Editing a minibinder against a nicotinate-nucleotide adenylyltransferase

A histidine on a helix of the target sits where the first and second helices of a 64-residue minibinder lie against it. The target is a probable nicotinate-nucleotide adenylyltransferase from unclassified Flavobacteriales, or one domain of it. Every structure and outcome here is a prediction, with no binding experiment behind it.

Target sequence: MKIGLFFGTFDPPHLGHFEIVKKLINTKNFEEIWIVLSPLSPFKQNNLITSFHHRTVMLQKTFLDLNNVKICDVELKLSQPNYTIETLNYLQKSFLNYKYSIILGSDNFNKIHLWKDSQKIIKKFPLFVYPRKDHPLNNKLIKLNSIASLVHMKTIPISSSTIRSKIYSTDISNQLMPAVKDYILKNKLYI

Starting binder: DLIEIARDLLEILERQRNADDGRRRFLAEEIERVLDEAERRGDDRAEVERLREELRRLIESRDQ

Folding the sequences together gives this model.
């Protein structure tokens, strides 16, 4: 079974995340995409279990209409800080007949050499790299990683940090699922 | 508010009657985790039990 792993904080999830997942499901690269949700948010010192649960609700609302998309809470069960190699080792041990690939943006791909055990990750796991604005791909890394694939799509200029800063001051309804925007406002998130 | 999160997740589970069993199982497990935490914190015990019963009802009401 081919699984695409989409790691992140998703704080909040947005239409950029939706379009990436929709593209990859529709191209039949994966049988399922697992959203590997980090238990920590960018605001770690204020991060409670409640913050993880809020992001879970928002992810469920974002991907409501896509089949074969699952939220993966495995990093909640692992030691902090979470390292991608440790999560991958746990998943491989837990599901012997699954093939895992990593979905990441060009910003993270250009920095993958800084990840813990990056050479083991690059050697063993196919990478599917989607384009990010202002982060052109590093051609040397692409040539050296024979299992890296480019996701052919336009850059989507949506970021969670922009949404967090503007959700109460600017109409950004075209950047979020309406149900996610309503959820953020109801729960007074990102004030 | 953990109780409100559990209510939102229950609403999502109800709307996903036709979703695959894996997605529905994850929702049910997440709702149980939230309710277990609410109980540990000493939140409204009667409401926690009411929401557990609603979860059981949603799980058992799915067509076989």
């Amino acid at each position: 079974m081919k699984i695409g792993l989409f790691f992140g904080t998703f704080d909040p999830p947005h239409l950029g995340h939706f379009e990436i997942v929709k593209k990859l499901i529709n191209t039949k690269n994966f049988e399922e995409i697992w959203i590997v949700l980090s238990p920590l948010s960018p605001f770690k010192q204020n991060n409670l279990i409640t913050s993880f649960h809020h992001r879970t609700v928002m992810l469920q609302k974002t991907f409501l209409d896509l089949n074969n998309v699952k939220i993966c809470d495995v990093e909640l069960k692992l030691s902090q800080p979470n390292y991608t190699i440790e999560t991958l080792n746990y998943l491989q041990k837990s599901f012997l007949n699954y093939k895992y690939s990593i979905i990441l943006g060009s910003d993270n791909f250009n920095k993958i050499h800084l990840w813990k055990d990056s050479q083991k990750i690059i050697k063993k796991f196919p990478l599917f790299v989607y384009p990010r604005k202002d982060h052109p791909l590093n051609n040397k890394l692409i040539k050296l990683n024979s299992i890296a694939s480019l996701v052919h799509m336009k850059t989507i200029p949506i970021s969670s940090s922009t949404i967090r800063s503007k959700i109460y001051s600017t109409d950004i309804s075209n950047q979020l699922m309406p149900a996610v925007k309503d959820y953020i406002l109801k729960n007074k998130l990102y004030i | 508010d953990l109780i409100e999160i559990a209510r939102d997740l229950l609403e999502i589970l109800e709307r996903q009657r036709n979703a695959d069993d894996g997605r529905r199982r994850f929702l049910a497990e997440e709702i149980e985790r939230v309710l277990d935490e609410a109980e540990r914190r000493g939140d409204d015990r009667a409401e926690v039990e009411r929401l557990r019963e609603e979860l059981r009802r949603l799980i058992e009401s799915r067509d076989q």

At the start, the binder's first helix lays Ile5, Leu9 and Ile12 along target His53, His54, Val57 and Gln60. Its second helix also meets target His53, the histidine above, and reaches a neighboring loop and strand. All edits are in the binder, and each mutant is made from, and compared with, the best design so far.

What happens with glutamate in place of Asp8, in the first helix?

Result: Predicted affinity is higher, and the edit is kept. Aspartate touches target Tyr183 and forms a salt bridge with target Lys186. Glutamate retains these contacts and adds target Val57 and a salt bridge to target Lys61, probably because its extra methylene gives it more reach. Binder Gln16 also gains a hydrogen bond to the backbone of target Leu64.

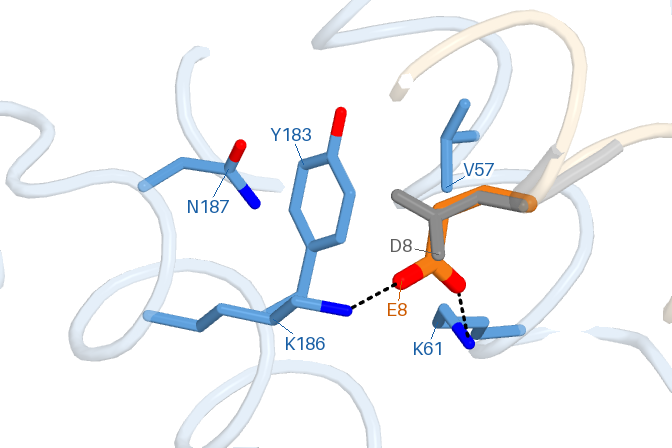
Glutamate (orange) in place of Asp8 (gray), with target Val57, Lys61, Tyr183 and Lys186 in blue. These views use one predicted model apiece and draw its polar contacts as dashes; the description keeps to bonds found in a majority of the models.

What does proline in place of Ile5, in the same helix, do?

Result: Computed binding goes down, so Ile5 stays. Proline still meets target His53 and His54, but binder Phe26 loses target Thr56 and Asp73, and binder Gln16 loses its hydrogen bond. Proline's constrained backbone may alter how the helices sit.

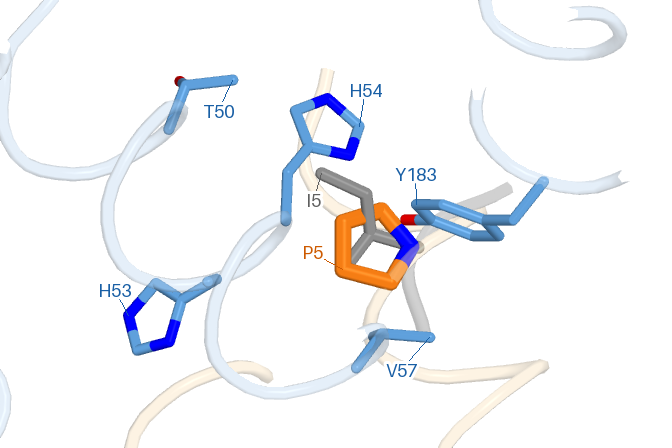
Proline in place of Ile5, near target His53 and His54.

How does methionine in place of Phe26, in the second helix, fare?

Result: The predicted effect is strongly negative, and the edit is dropped. The ring rests against target Thr56, Ile71 and Asp73. With flexible methionine the binder cannot be placed reliably, so there are no new contacts to interpret.

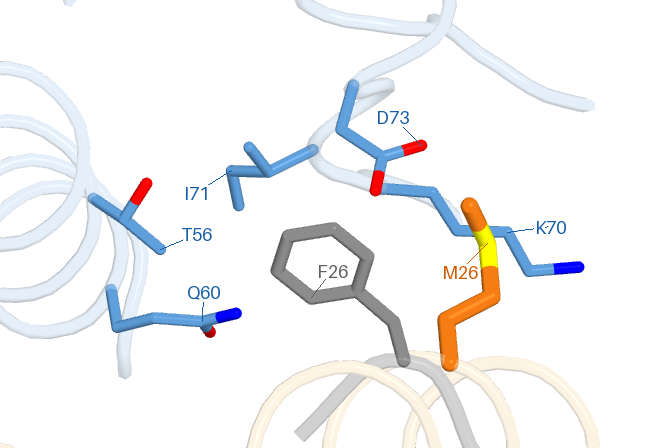
Methionine in place of Phe26, with target Thr56, Ile71 and Asp73.

What follows from arginine in place of Gly22 and threonine in place of Glu30, both in the second helix?

Result: Computed binding goes up sharply, and both edits are carried forward. Glycine only grazes target Lys70, whereas arginine touches target Met1, forms a salt bridge with target Glu32 and hydrogen-bonds to target Tyr98. Threonine gives up glutamate's hydrogen bond to target His53 and scarcely reaches target Thr56. Binder Arg23 gains target Asn67 and Lys70, while binder Gln16 loses target Leu64. The new arginine's contacts are a plausible cause, but neither edit is tested alone.

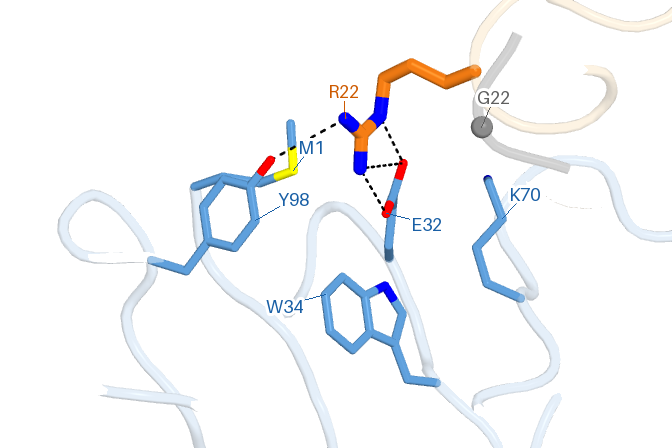
Arginine in place of Gly22, with target Met1, Glu32, Lys70 and Tyr98.

What about tyrosine in place of the neighboring Arg23?

Result: Predicted affinity is much lower, and Arg23 remains. Arginine hydrogen-bonds to target Asn67 and to the backbone of target Phe63, Leu64 and Leu66, where a helix runs into a loop. The mutant yields no trustworthy binding arrangement. A rigid, neutral ring probably cannot satisfy these carbonyl oxygens as a flexible, positive donor can.

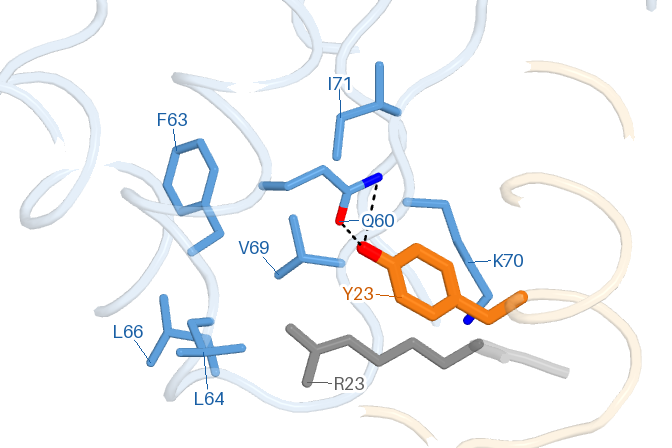
Tyrosine in place of Arg23, with target Phe63, Leu64, Leu66 and Val69.

How does the design respond to aspartate in place of Phe26?

Result: The edit is predicted to be deleterious and is set aside. In the best design so far, the ring now lies against target Trp34 and Lys70. Aspartate forms a salt bridge with that lysine but loses the tryptophan, and binder Arg23 loses hydrogen bonds to target Leu64 and Asn67. The charge pair apparently does not repay these losses.

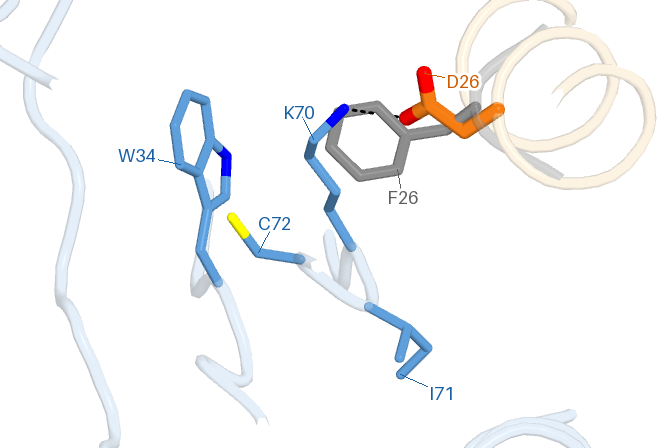
Aspartate in place of Phe26, beside target Trp34 and Lys70.

What does methionine in place of Phe26 do now that the binder carries Arg22 and Thr30?

Result: It is predicted to be roughly neutral, and Phe26 is retained. Methionine keeps target Lys70 but not Trp34, and the binder's hydrogen bonds to target Tyr98 and Asn67 disappear. The contacts do not explain why this costs so little.

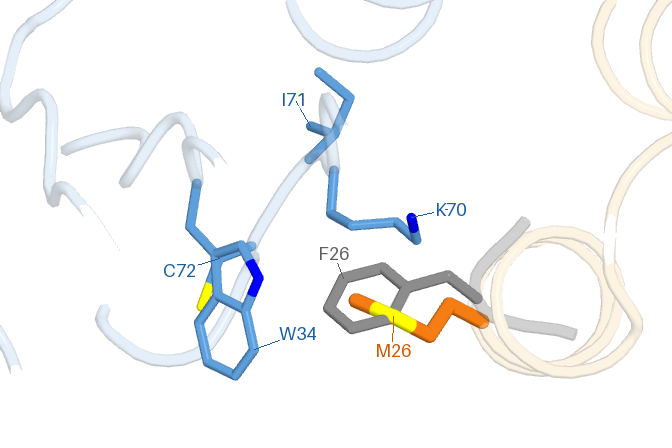
Methionine in place of Phe26, with target Trp34, Lys70 and Cys72.

What comes of alanine in place of Glu8 together with tyrosine in place of Glu37, in the second helix?

Result: Computed binding is about unchanged, and neither edit is adopted. Alanine keeps only target Val57, giving up target Tyr183 and the lysine salt bridges. Tyrosine touches target Ile49, as glutamate does, and adds target His53 and Leu76. A loss on one helix may be offset by a gain on the other.

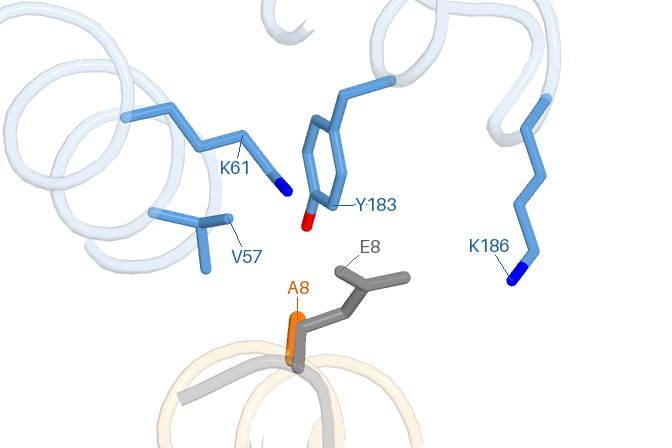
Alanine in place of Glu8, with target Val57, Lys61, Tyr183 and Lys186.

What happens in the loop joining these helices with asparagine in place of Ala19 and serine in place of Asp20?

Result: The predicted effect is positive, and both edits are kept. The old residues just brush target Asn67; asparagine does likewise, and serine makes no lasting contact. Binder Arg23 gains a hydrogen bond to the backbone of target Val69, although binder Arg22 nears the like charge of target Lys70. The benefit may be indirect, through how the loop positions the second helix.

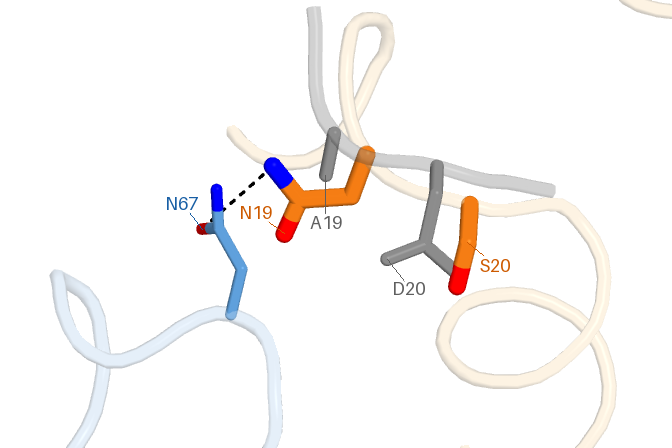
Asparagine in place of Ala19 and serine in place of Asp20, near target Asn67.

How do lysine in place of Arg23 and methionine in place of Phe26 fare together?

Result: Predicted affinity is lower, so the pair is dropped. Lysine touches target Lys70 but makes none of arginine's backbone hydrogen bonds. Methionine meets target Trp34, Lys70 and Cys72, and binder Thr30 gains a hydrogen bond to target Asp73. The lost bonds may matter, but the contacts cannot divide the cost between the edits.

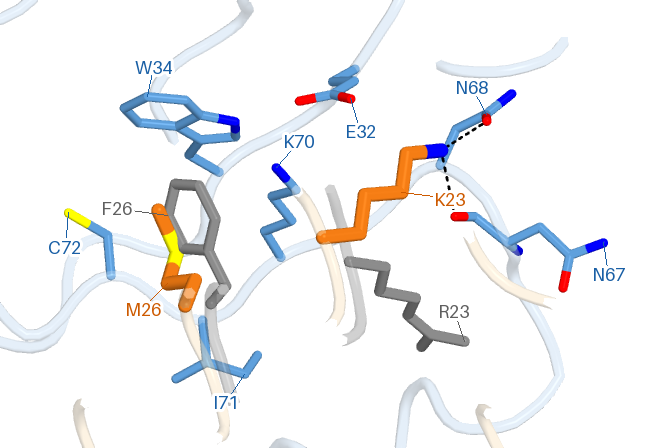
Lysine in place of Arg23 and methionine in place of Phe26, with target Trp34, Asn67, Lys70 and Cys72.

What is the effect of alanine in place of both Ile5 and Leu27?

Result: Computed binding goes down steeply, and the mutant is discarded. Isoleucine covers target His53 and His54, and leucine, in the second helix, leans on target Gln60. Neither alanine holds a contact, and the binder sits differently. Methyl groups are probably too small to fill the vacated space.

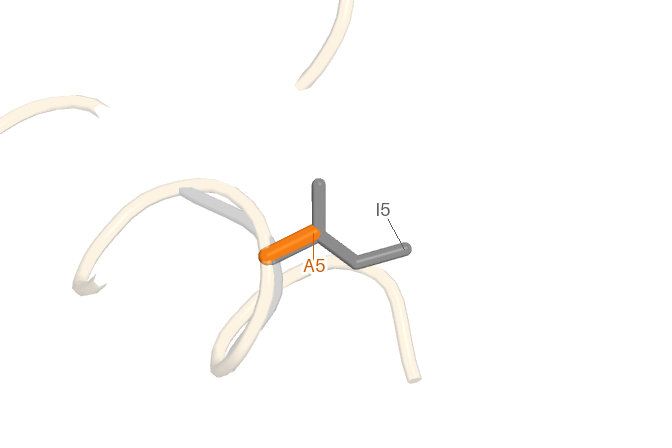
Alanine in place of Ile5, with the old binder laid onto the new pose and no target residue close enough to draw.

What about lysine in place of Arg23 with alanine in place of Leu27?

Result: The pair is predicted to be deleterious and is not kept. This time lysine reproduces arginine's contacts, including the backbone hydrogen bonds, while alanine hardly reaches target Gln60. That points tentatively to the lost leucine packing.

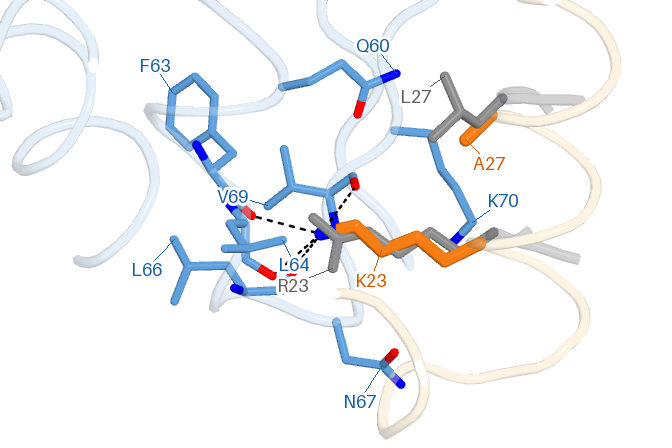
Lysine in place of Arg23 and alanine in place of Leu27, with target Gln60, Phe63, Leu64 and Leu66.

What follows from proline in place of Glu8 and methionine in place of Arg41, late in the second helix?

Result: Predicted affinity is far lower, and both edits are rejected. Glutamate's packing and salt bridges vanish, as does arginine's hydrogen bond to target Thr50. The binder shifts, and neither new residue stays against the target. Proline lacks the amide hydrogen a helix uses and may distort it, though either edit could contribute.

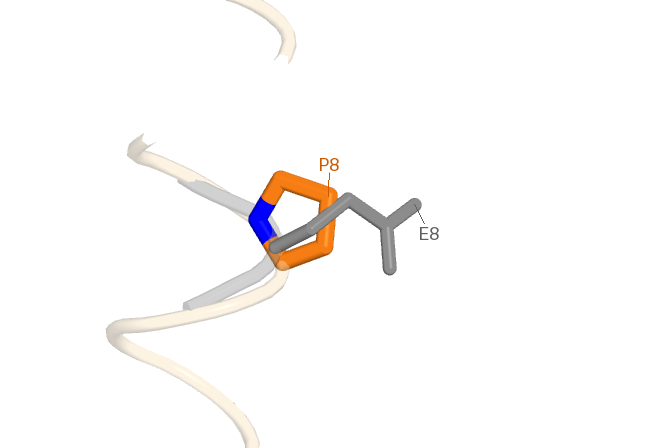
Proline in place of Glu8, with the old binder overlaid on the new pose and no target residue in range.

How does the design take leucine in place of Arg23 and lysine in place of Arg33?

Result: The predicted effect is negative, so both arginines stay. The binder lies differently, with neither new side chain engaged. Leucine's side chain cannot donate hydrogen bonds to the target backbone, and lysine, though still positive, does not keep the second helix's salt bridge to target Asp73. Either loss could be responsible.

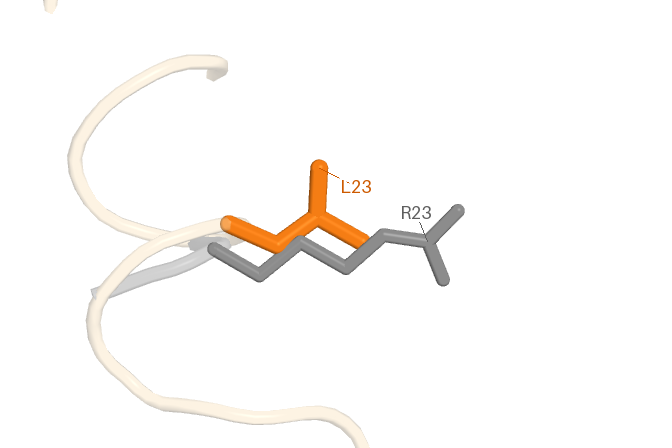
Leucine in place of Arg23, with the old binder laid onto the new pose and no target residue nearby.

What does methionine in place of Phe26 do alone, with binder Asn19 and Ser20 present?

Result: Computed binding goes down a long way, and Phe26 stays. Methionine again keeps target Lys70 and loses target Trp34. The same loss is tolerated before the loop edits, so it cannot by itself explain the drop; the surrounding sequence seems to matter.

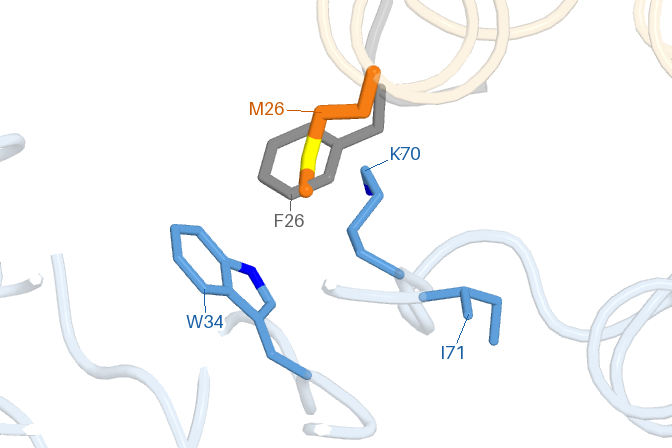
Methionine in place of Phe26, with target Trp34, Lys70 and Ile71.

What comes of leucine in place of Glu8 and tryptophan in place of Arg15, both in the first helix?

Result: The mutant is predicted to be highly deleterious and is set aside. Arginine sits near the like charge of target Lys61, which glutamate pairs with. Neither hydrophobic replacement settles on the target, and the binder moves. Losing the salt bridges or adding bulk may outweigh any relief from repulsion.

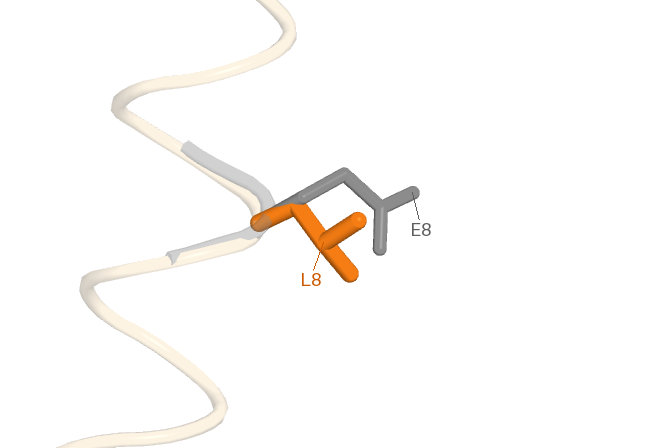
Leucine in place of Glu8, with the old binder superimposed on the new pose and no target residue in range.

What happens with alanine in place of Glu8 and aspartate in place of Phe26?

Result: Predicted affinity is lower, and neither edit is kept. The binder changes position, losing glutamate's salt bridges and the ring's contacts with target Trp34 and Lys70, and the new residues find no stable partners. This agrees with the earlier cost of aspartate alone, though alanine's share is unknown.

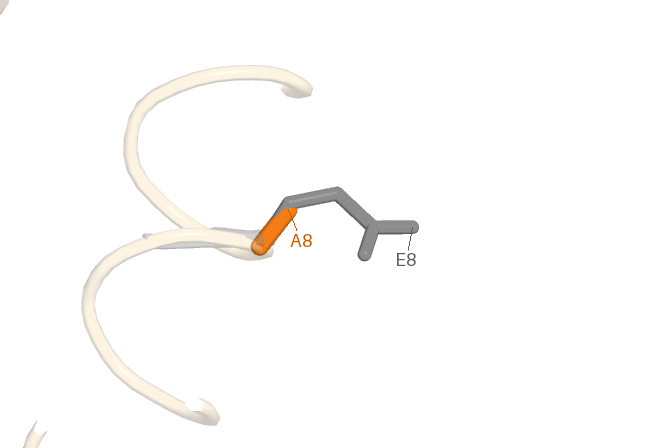
Alanine in place of Glu8, with the old binder laid onto the new pose and no target residue nearby.

How does lysine in place of Arg23 fare alone?

Result: Predicted affinity is about the same, and Arg23 is retained. Lysine bonds to the backbone of target Phe63, Leu66 and Val69, missing only Leu64, while binder Ser20 gains hydrogen bonds to target Asn67. Another long, positive donor appears to serve here. The earlier losses with binder Lys23 therefore probably arise from its partner edits, Met26 and Ala27, or from the combinations.

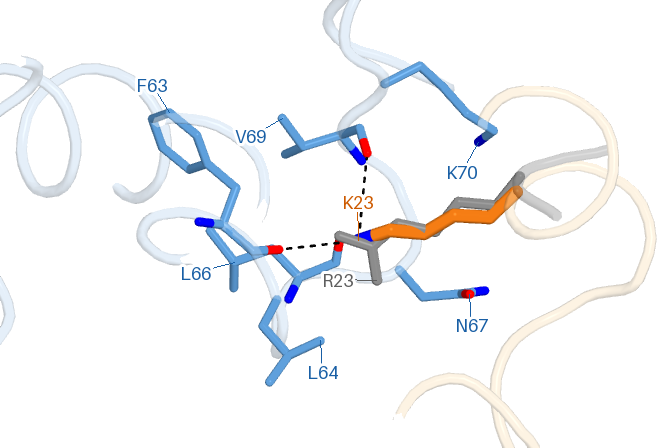
Lysine in place of Arg23, with target Phe63, Leu64, Leu66, Asn67 and Val69.

The best design overall carries Glu8, Asn19, Ser20, Arg22 and Thr30. Its predicted affinity is much higher than that of the starting binder, and its interface is modelled with confidence.

Final binder: DLIEIARELLEILERQRNNSDRRRRFLAETIERVLDEAERRGDDRAEVERLREELRRLIESRDQ

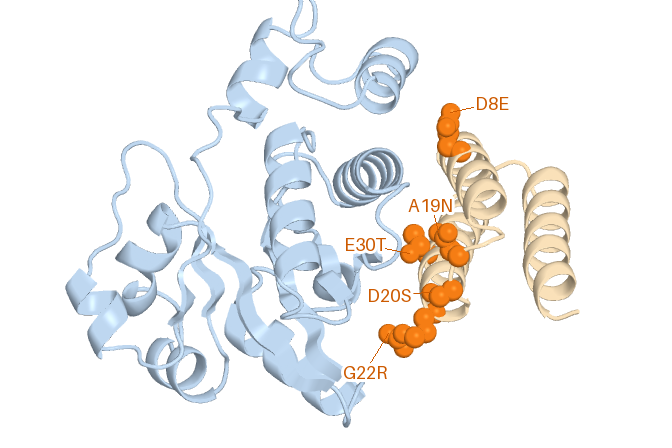
The whole final complex, with the target pale blue, the binder pale orange and side chains that differ from the start as orange spheres.

On the binder's first helix, the predictions favor glutamate at position 8, long enough to reach target Lys61 and Lys186. Around it, hydrophobic Ile5, Leu9 and Ile12 cover the target helix from His53 to Gln60, although the latter two are never varied.

On the binder's second helix, they favor arginine or lysine at 23 for the backbone around target Phe63 to Val69, phenylalanine at 26 against target Trp34 and Lys70, and leucine at 27 on target Gln60. Arginine at 22, facing target Glu32 and Tyr98, is favored jointly with threonine at 30, as is asparagine at 19 with serine at 20 in the loop.

The predictions argue against proline in the binder's first helix, uncharged side chains at 23, aspartate or, in most settings, methionine at 26, and trimming the hydrophobic side chains at 5 and 27 to alanine.